Researcher: This site on an Fe2OG dioxygenase domain-containing protein from Gammaproteobacteria mixes hydrophobic side chains with acidic ones and exposed loop backbone. How does a nanobody cover the greasy parts while satisfying the polar groups?

The target sequence: MLWDTQHIPLVGGGLDYYPRYIANPAKLYQRLHDEVSWQQPKVTVFGRQHVTPRLLSFVGDSGLSYQYSGVSHCSEPWPECVKVVRDQLLLDTGFDFNCALLNYYRDGHDCMGYHSDNEPELGPAPCIASISVGAERDFCMKPNRPPRNTVKLRLESGSLLLMLPPTQQHWQHALPKRKGISQGRINLTFRTLI

The starting nanobody: QVQLVESGGGLVQAGGSLRLSCAASGFTVSRYAMYWYRQAPGKEREWVAAIIRIGDSTEYADSVKGRFTISRDNAKNTVYLQMNSLKPEDTAVYYCYVYKRGQYWGQGTQVTVSA

Predicted complex (target, then binder):
């Protein structure tokens, strides 16, 4: 209930970091690995198919869809281990998240490029909750406008990062490759689609 | 059934103050993130402030930071927006908002700030 928290101020936003939010992150990692129906989408670039450099699943309440890269994706049902985390987040934060994008980085070659969670379906002031389990990875943020000083956080296993409003309007974030890492990382990115 | 009812709007001179209230029913305001939005004539609805359960933290749009304060009274199940140092550009309809298995908006309360 009471956690050590670190508030990280941003120009045009803010982050709250809880390094030990998940009681048993190794158990959660294994359940996510086994219970989630992981997908590896392909995109066509210049007439060639490329697989995404990670596995993913979009889960949530029935009837939701989420558009990214020009493609609409319908939610899969909540896996039980994700639903437990969703319910804990509502009790602790007061945010009623109705979906999550799950990302599985199999090793340090898997990554995610700079982007914002600012699709219109998220509304003008989204709060995003990011749960990480497995390998620690560097999480990099850069502001949209000068001065463009980057921020790097090492997201620990079992951690929660709350990206508070209006962060998504003013910042991008990325998970860069780290080729020396052989262990997998799973991330749950909770959001509310409106 | 979730309902949000705003009150406290009115006409005020620049530099003045108003306190808006949002009386909530059908849920407990202390258990959810609560928001204020506003919409000026001919403009998109914009976020103003949020009050978040964890840590009792509050967040504000840049345009109101330092002048507006969001708070709640759990015994009255009510959220407030204290608006100080009002400017003509603060003129808008102000809305209380919650997401609880769907979007809920109040009907809004008009704030008019004269020069």
């Amino acid at each position: 209930m009471l956690w050590d928290t670190q508030h990280i101020p941003l120009v045009g936003g803010g982050l709250d970091y809880y390094p030990r939010y998940i009681a048993n992150p190794a158990k959660l990692y294994q359940r996510l690995h086994d219970e989630v129906s992981w997908q590896q989408p392909k995109v066509t670039v210049f007439g060639r198919q490329h697989v995404t450099p990670r596995l993913l699943s979009f889960v949530g309440d029935s009837g939701l869809s989420y558009q990214y890269s020009g493609v609409s994706h319908c939610s899969e049902p909540w896996p039980e281990c994700v639903k437990v985390v969703r319910d804990q987040l509502l009790l602790d934060t007061g945010f009623d998240f109705n979906c999550a994008l799950l990302n599985y980085y199999r090793d340090g070659h898997d990554c995610m490029g700079y982007h914002s969670d600012n699709e219109p379906e998220l509304g003008p002031a989204p709060c995003i909750a990011s749960i990480s389990v497995g390998a620690e990875r560097d999480f990099c943020m850069k502001p949209n406008r000068p001065p463009r000083n980057t921020v790097k956080l090492r997201l620990e296993s079992g951690s929660l990062l709350l990206m508070l409003p209006p962060t998504q309007q003013h910042w991008q974030h990325a998970l860069p490759k780290r080729k020396g890492i052989s262990q997998g990382r799973i991330n749950l990115t909770f959001r509310t689609l409106i | 059934q979730v309902q949000l009812v705003e009150s406290g709007g009115g006409l005020v001179q620049a530099g003045g103050s108003l306190r808006l209230s949002c009386a909530a029913s059908g849920f407990t305001v202390s258990r959810y993130a609560m928001y204020w939005y506003r919409q000026a004539p001919g403009k998109e609805r914009e976020w103003v402030a949020a009050i978040i359960r964890i840590g009792d933290s509050t967040e504000y749009a840049d345009s109101v930071k330092g002048r507006f304060t969001i708070s709640r009274d759990n015994a009255k199940n009510t959220v407030y927006l204290q608006m100080n140092s009002l400017k003509p550009e603060d003129t808008a309809v102000y809305y209380c908002y919650v997401y609880k298995r769907g979007q809920y908006w109040g009907q809004g309360t008009q704030v008019t700030v004269s020069a």

Modeller: Numbering runs sequentially along each chain, with no antibody scheme. CDR1 and CDR2 meet the target's L90 to F95 stretch, CDR3 reaches target D96, N98, T192 and I194, and the framework rests against proline-containing loops. All structures and binding outcomes here are computational estimates, and none has been measured.

Researcher: Does Y99R leave the nanobody's affinity intact?

Modeller: No, predicted affinity drops sharply. In CDR3, Y99 lies against target D96, N98, T192 and I194 and hydrogen-bonds to N98. The mutant has no reliable modelled pose, which suggests that a flexible, charged chain cannot replace the ring, even beside an aspartate.

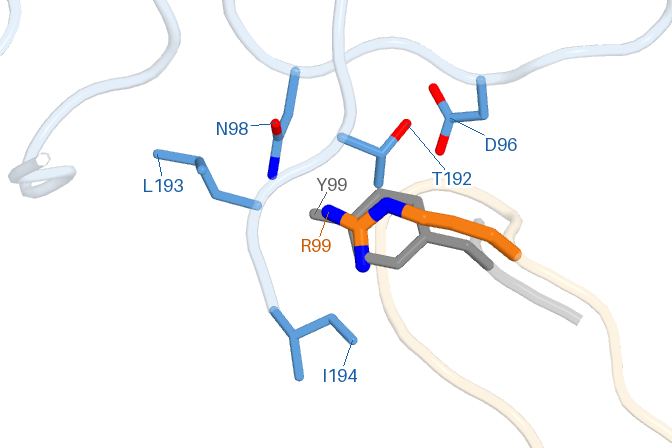
Y99R with target D96, N98, T192 and I194, showing the old side chain in gray, the new in orange and target residues in blue. These views use one predicted model apiece and draw its polar contacts as dashes; the text counts only contacts that most of the models share.

Researcher: Does R101T compromise recognition of the target?

Modeller: Yes, predicted recognition suffers. This CDR3 position hydrogen-bonds to target D96 through its backbone with either residue, so the contacts don't explain the loss. Threonine's branching near the backbone may suit the loop poorly.

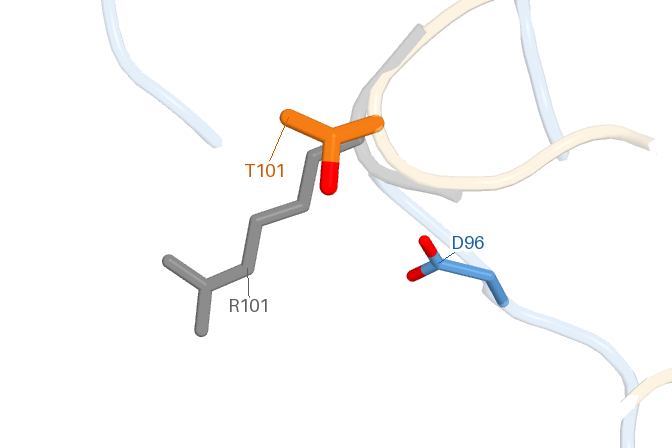
R101T with target D96.

Researcher: Does the I52K mutant bind less well than the current lead, still the starting design?

Modeller: Yes, it is predicted to bind far less well. I52 in CDR2 sits against target F95, and with lysine no dependable arrangement emerges. Burying a charge against that hydrophobic ring is probably costly.

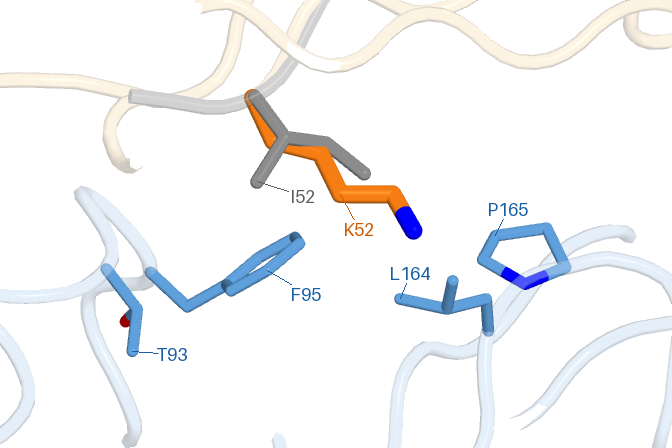
I52K laid onto the earlier design's pose, with target T93, F95, L164 and P165.

Researcher: I only have budget for mutants that improve binding. Does R53L qualify?

Modeller: It doesn't; predicted binding is flat. Leucine at this CDR2 position loses arginine's hydrogen bond to the backbone of target L91, but adds contact with D92 and still touches T93 and G94. The backbone-to-backbone bond with target T93 survives and may matter more than the side chain.

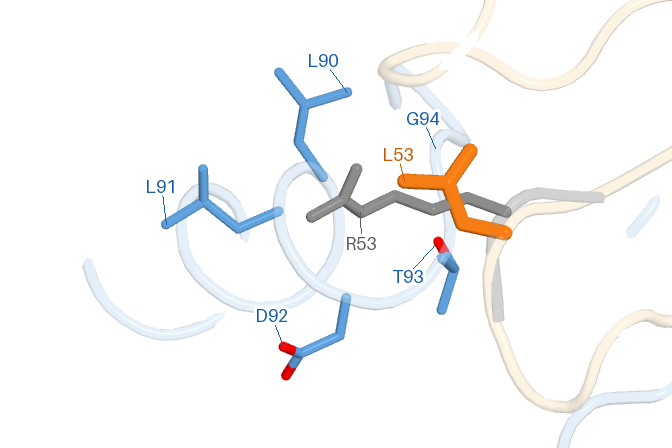
R53L with target L90 through G94.

Researcher: With I54P, does the binder become less sticky toward the target?

Modeller: No, it is modelled as about equally sticky. I54 in CDR2 touches target Y18 and T93, whereas proline makes no lasting contact, so that packing seems dispensable here. With no gain, isoleucine stays.

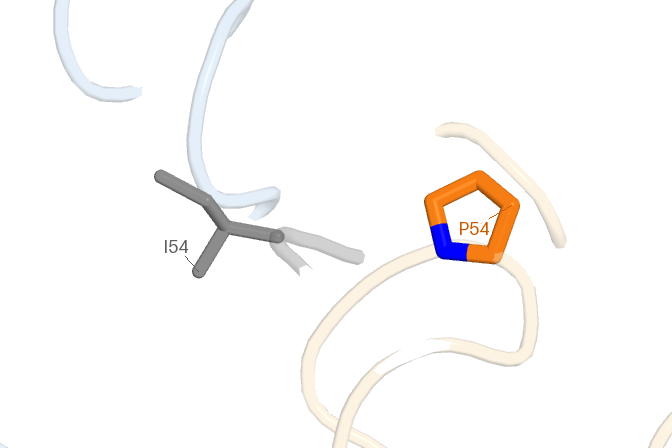
I54P, with the old binder laid onto the new pose and no target residue close enough to draw.

Researcher: Does E59W leave affinity intact?

Modeller: Predicted affinity actually increases. Glutamate at this CDR2 position touches target L164; tryptophan keeps that contact and also reaches target H7 and G14. Replacing a charge with nonpolar surface beside a leucine plausibly helps. This mutant becomes the current lead.

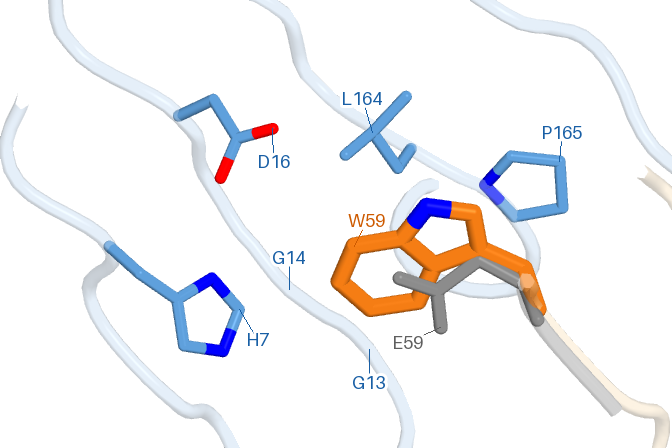
E59W with target H7, G14, D16, L164 and P165.

Researcher: Does adding I54Y/S57G compromise recognition?

Modeller: Yes, computed recognition is weaker. Both substitutions lie in CDR2. In the current lead, I54 contacts target W3, Y18, D92 and T93, with a backbone-to-backbone bond to D92. Tyrosine lacks that bond, lying against target L2, D16, T93 and L162 and hydrogen-bonding to D16 and Y18. Glycine gives up S57's faint contact with target D16 and may loosen the loop. Neither substitution can be blamed alone, but new hydrogen bonds evidently don't guarantee a gain.

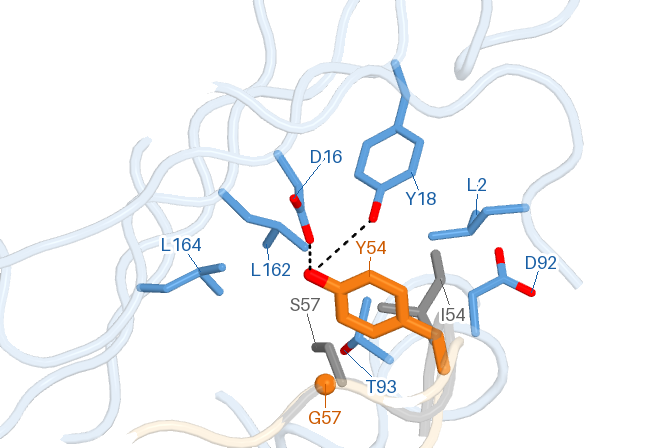
I54Y/S57G with target L2, D16, Y18, D92, T93 and L162.

Researcher: Does the Y99H mutant bind less well than the current lead?

Modeller: Yes, far less well in the prediction. Histidine keeps contact with target T192 but loses D96, I194 and the hydrogen bond to N98. Its smaller, more polar ring apparently cannot span the patch that tyrosine covers.

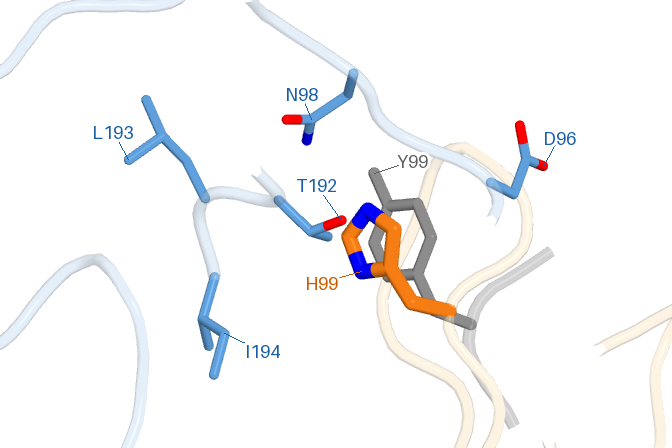
Y99H with target D96, N98, T192 and I194.

Researcher: Does R31Y earn a place in a budget reserved for improvements?

Modeller: It doesn't; predicted binding goes down. Arginine and tyrosine at this CDR1 position both just graze target L90 and G94, so the contacts leave the decline unexplained.

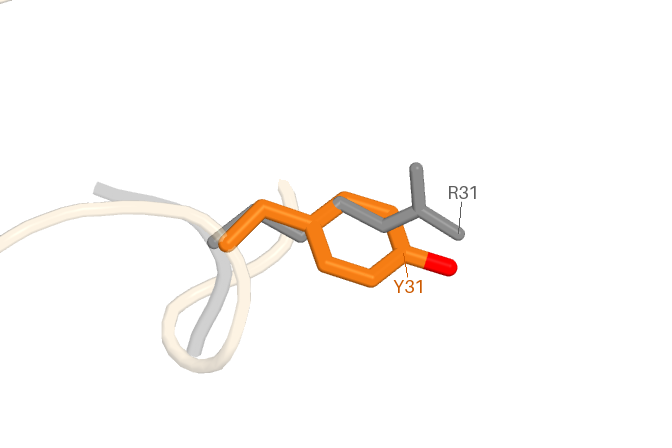
R31Y, with no target residue near enough to draw.

Researcher: With R31S/W59M, does the binder become less sticky?

Modeller: No, it is predicted to become stickier, and both substitutions enter the current lead. Serine skims target L90 and G94 as arginine does. Methionine gives up tryptophan's contacts with target H7 and G14, keeps L164 and adds P165. A flexible nonpolar chain may fit that leucine and proline more snugly, though this mutant alone cannot apportion the credit.

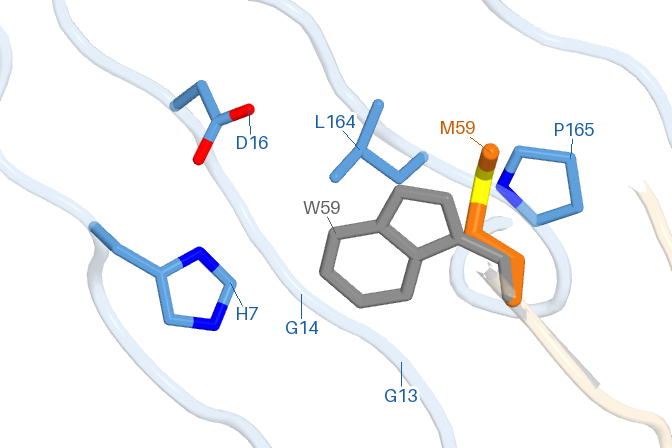
W59M with target H7, G14, D16, L164 and P165.

Researcher: Is affinity intact after Y32D?

Modeller: No, computed affinity falls steeply. Y32 in CDR1 leans on L90 in a target helix, and the aspartate mutant cannot be placed with confidence. A short, charged group is probably a poor partner for leucine, and nearby target D96 may repel it.

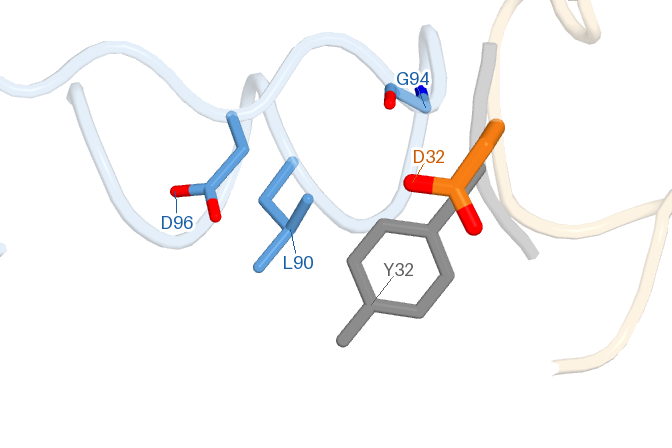
Y32D with target L90, G94 and D96.

Researcher: Does Y32S compromise recognition?

Modeller: Yes, predicted recognition declines, though less than with aspartate. Serine loses the packing against target L90 and only brushes G94. Since a neutral replacement also costs something, the tyrosine ring itself seems useful.

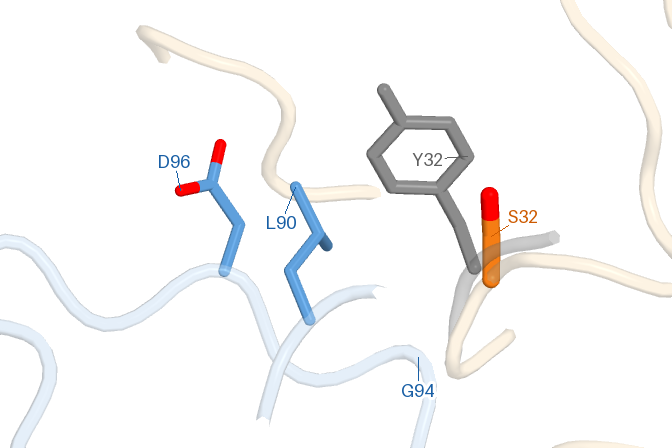
Y32S with target L90, G94 and D96.

Researcher: Does the Q103L mutant bind less well than the current lead?

Modeller: Yes, it is expected to bind less well. Both glutamine and leucine at this CDR3 position rest against target I194, so the contacts offer no clear reason. A hydrophobic neighbour does not automatically reward a more hydrophobic side chain.

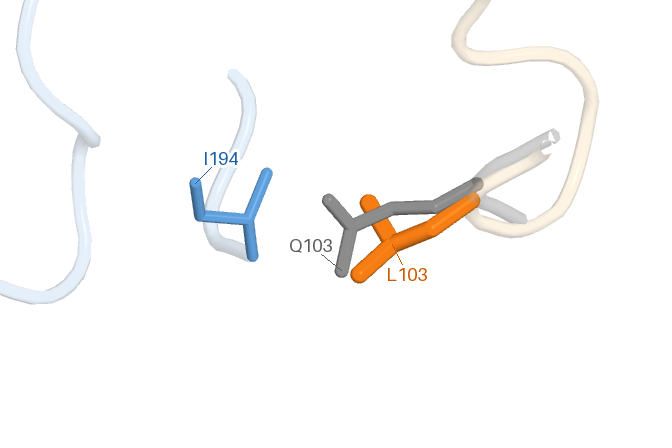
Q103L with target I194.

Researcher: On the same budget, does Y35R qualify?

Modeller: It doesn't; predicted binding goes down a long way. Y35 in CDR1 lightly touches target F95 and A125, while arginine hydrogen-bonds to the backbone of A125. That bond probably cannot repay the cost of stripping water from a charge in such nonpolar surroundings.

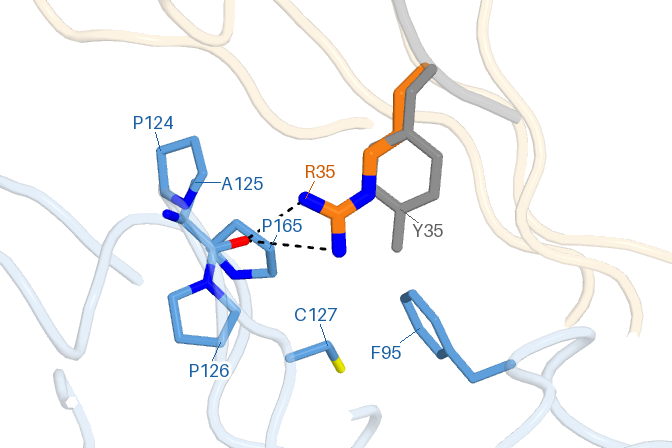
Y35R with target F95, P124, A125, P126 and P165.

Researcher: Does R101G make the binder less sticky?

Modeller: No, it is about equally sticky in the prediction. In the current lead, R101 forms salt bridges with target D61 and D96, and its backbone bonds to D96. Glycine keeps only the backbone bond. Elsewhere, binder Y99 gains contact with target N98, and binder R53 loses contact with target D92. The salt bridges seem to add little overall, or their loss is offset. R101 stays.

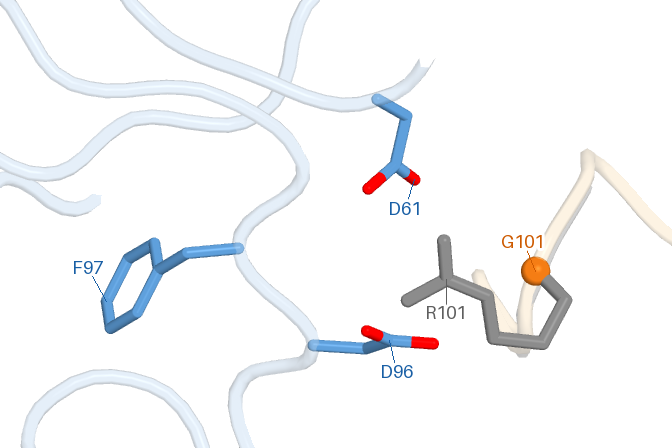
R101G with target D61, D96 and F97.

Researcher: Does the reversal S31R leave affinity intact?

Modeller: Yes, predicted affinity is essentially unchanged, and either residue makes only glancing contact with target L90 and G94. Because this mutant retains M59, it points to W59M as the source of the earlier paired gain. S31 stays.

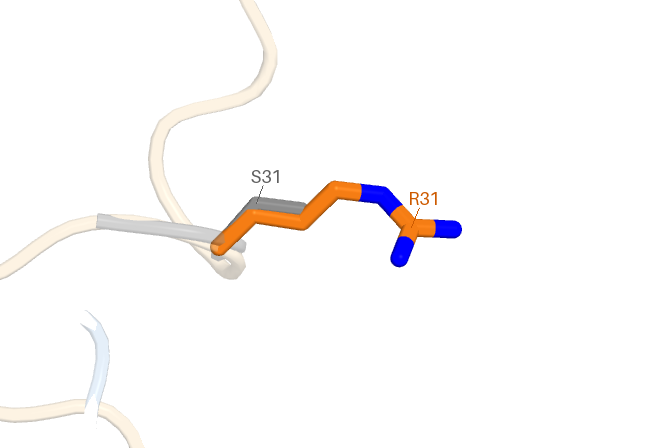
S31R, with no target residue close enough to show.

Researcher: Which design is best overall?

Modeller: The starting nanobody with R31S/E59M. It is predicted to bind better than the start, with a confidently modelled interface.

Its sequence: QVQLVESGGGLVQAGGSLRLSCAASGFTVSSYAMYWYRQAPGKEREWVAAIIRIGDSTMYADSVKGRFTISRDNAKNTVYLQMNSLKPEDTAVYYCYVYKRGQYWGQGTQVTVSA

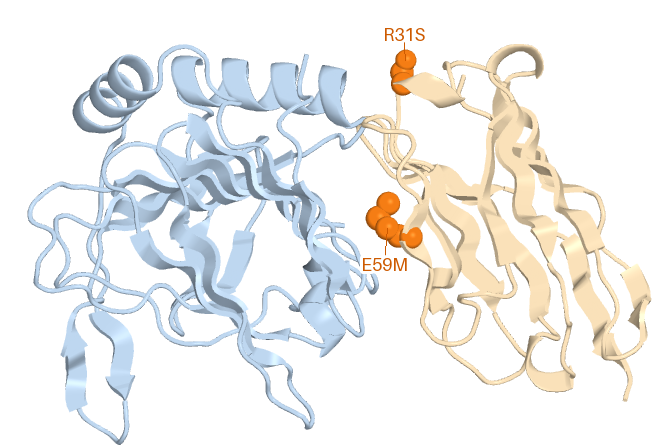
The final complex, with the target in pale blue, the binder in pale orange and the R31S/E59M side chains as orange spheres.

Researcher: What does this target want from a binder?

Modeller: The predictions favor nonpolar packing around backbone hydrogen bonds. On the binder, that means Y99 spanning target D96, T192 and I194 while bonding to N98, Y32 against target L90, and I52 against target F95. Binder position 59 does best with methionine, among the residues compared, beside target L164 and P165. Binder Y35 and Q103 are also worth keeping. Framework Y37 and W47 cover the target's proline-containing loops, though no mutant probes them.

The backbones of binder A33, R53, I54 and R101 bond to target G94, T93, D92 and D96 respectively. There is some latitude in the binder: leucine at 53, proline at 54, glycine at 101, and serine or arginine at 31 are each tolerated. The predictions disfavor R31Y, R101T and the I54Y/S57G pair, and weigh most heavily against histidine at 99, aspartate at 32, or a positive charge at 35, 52 or 99.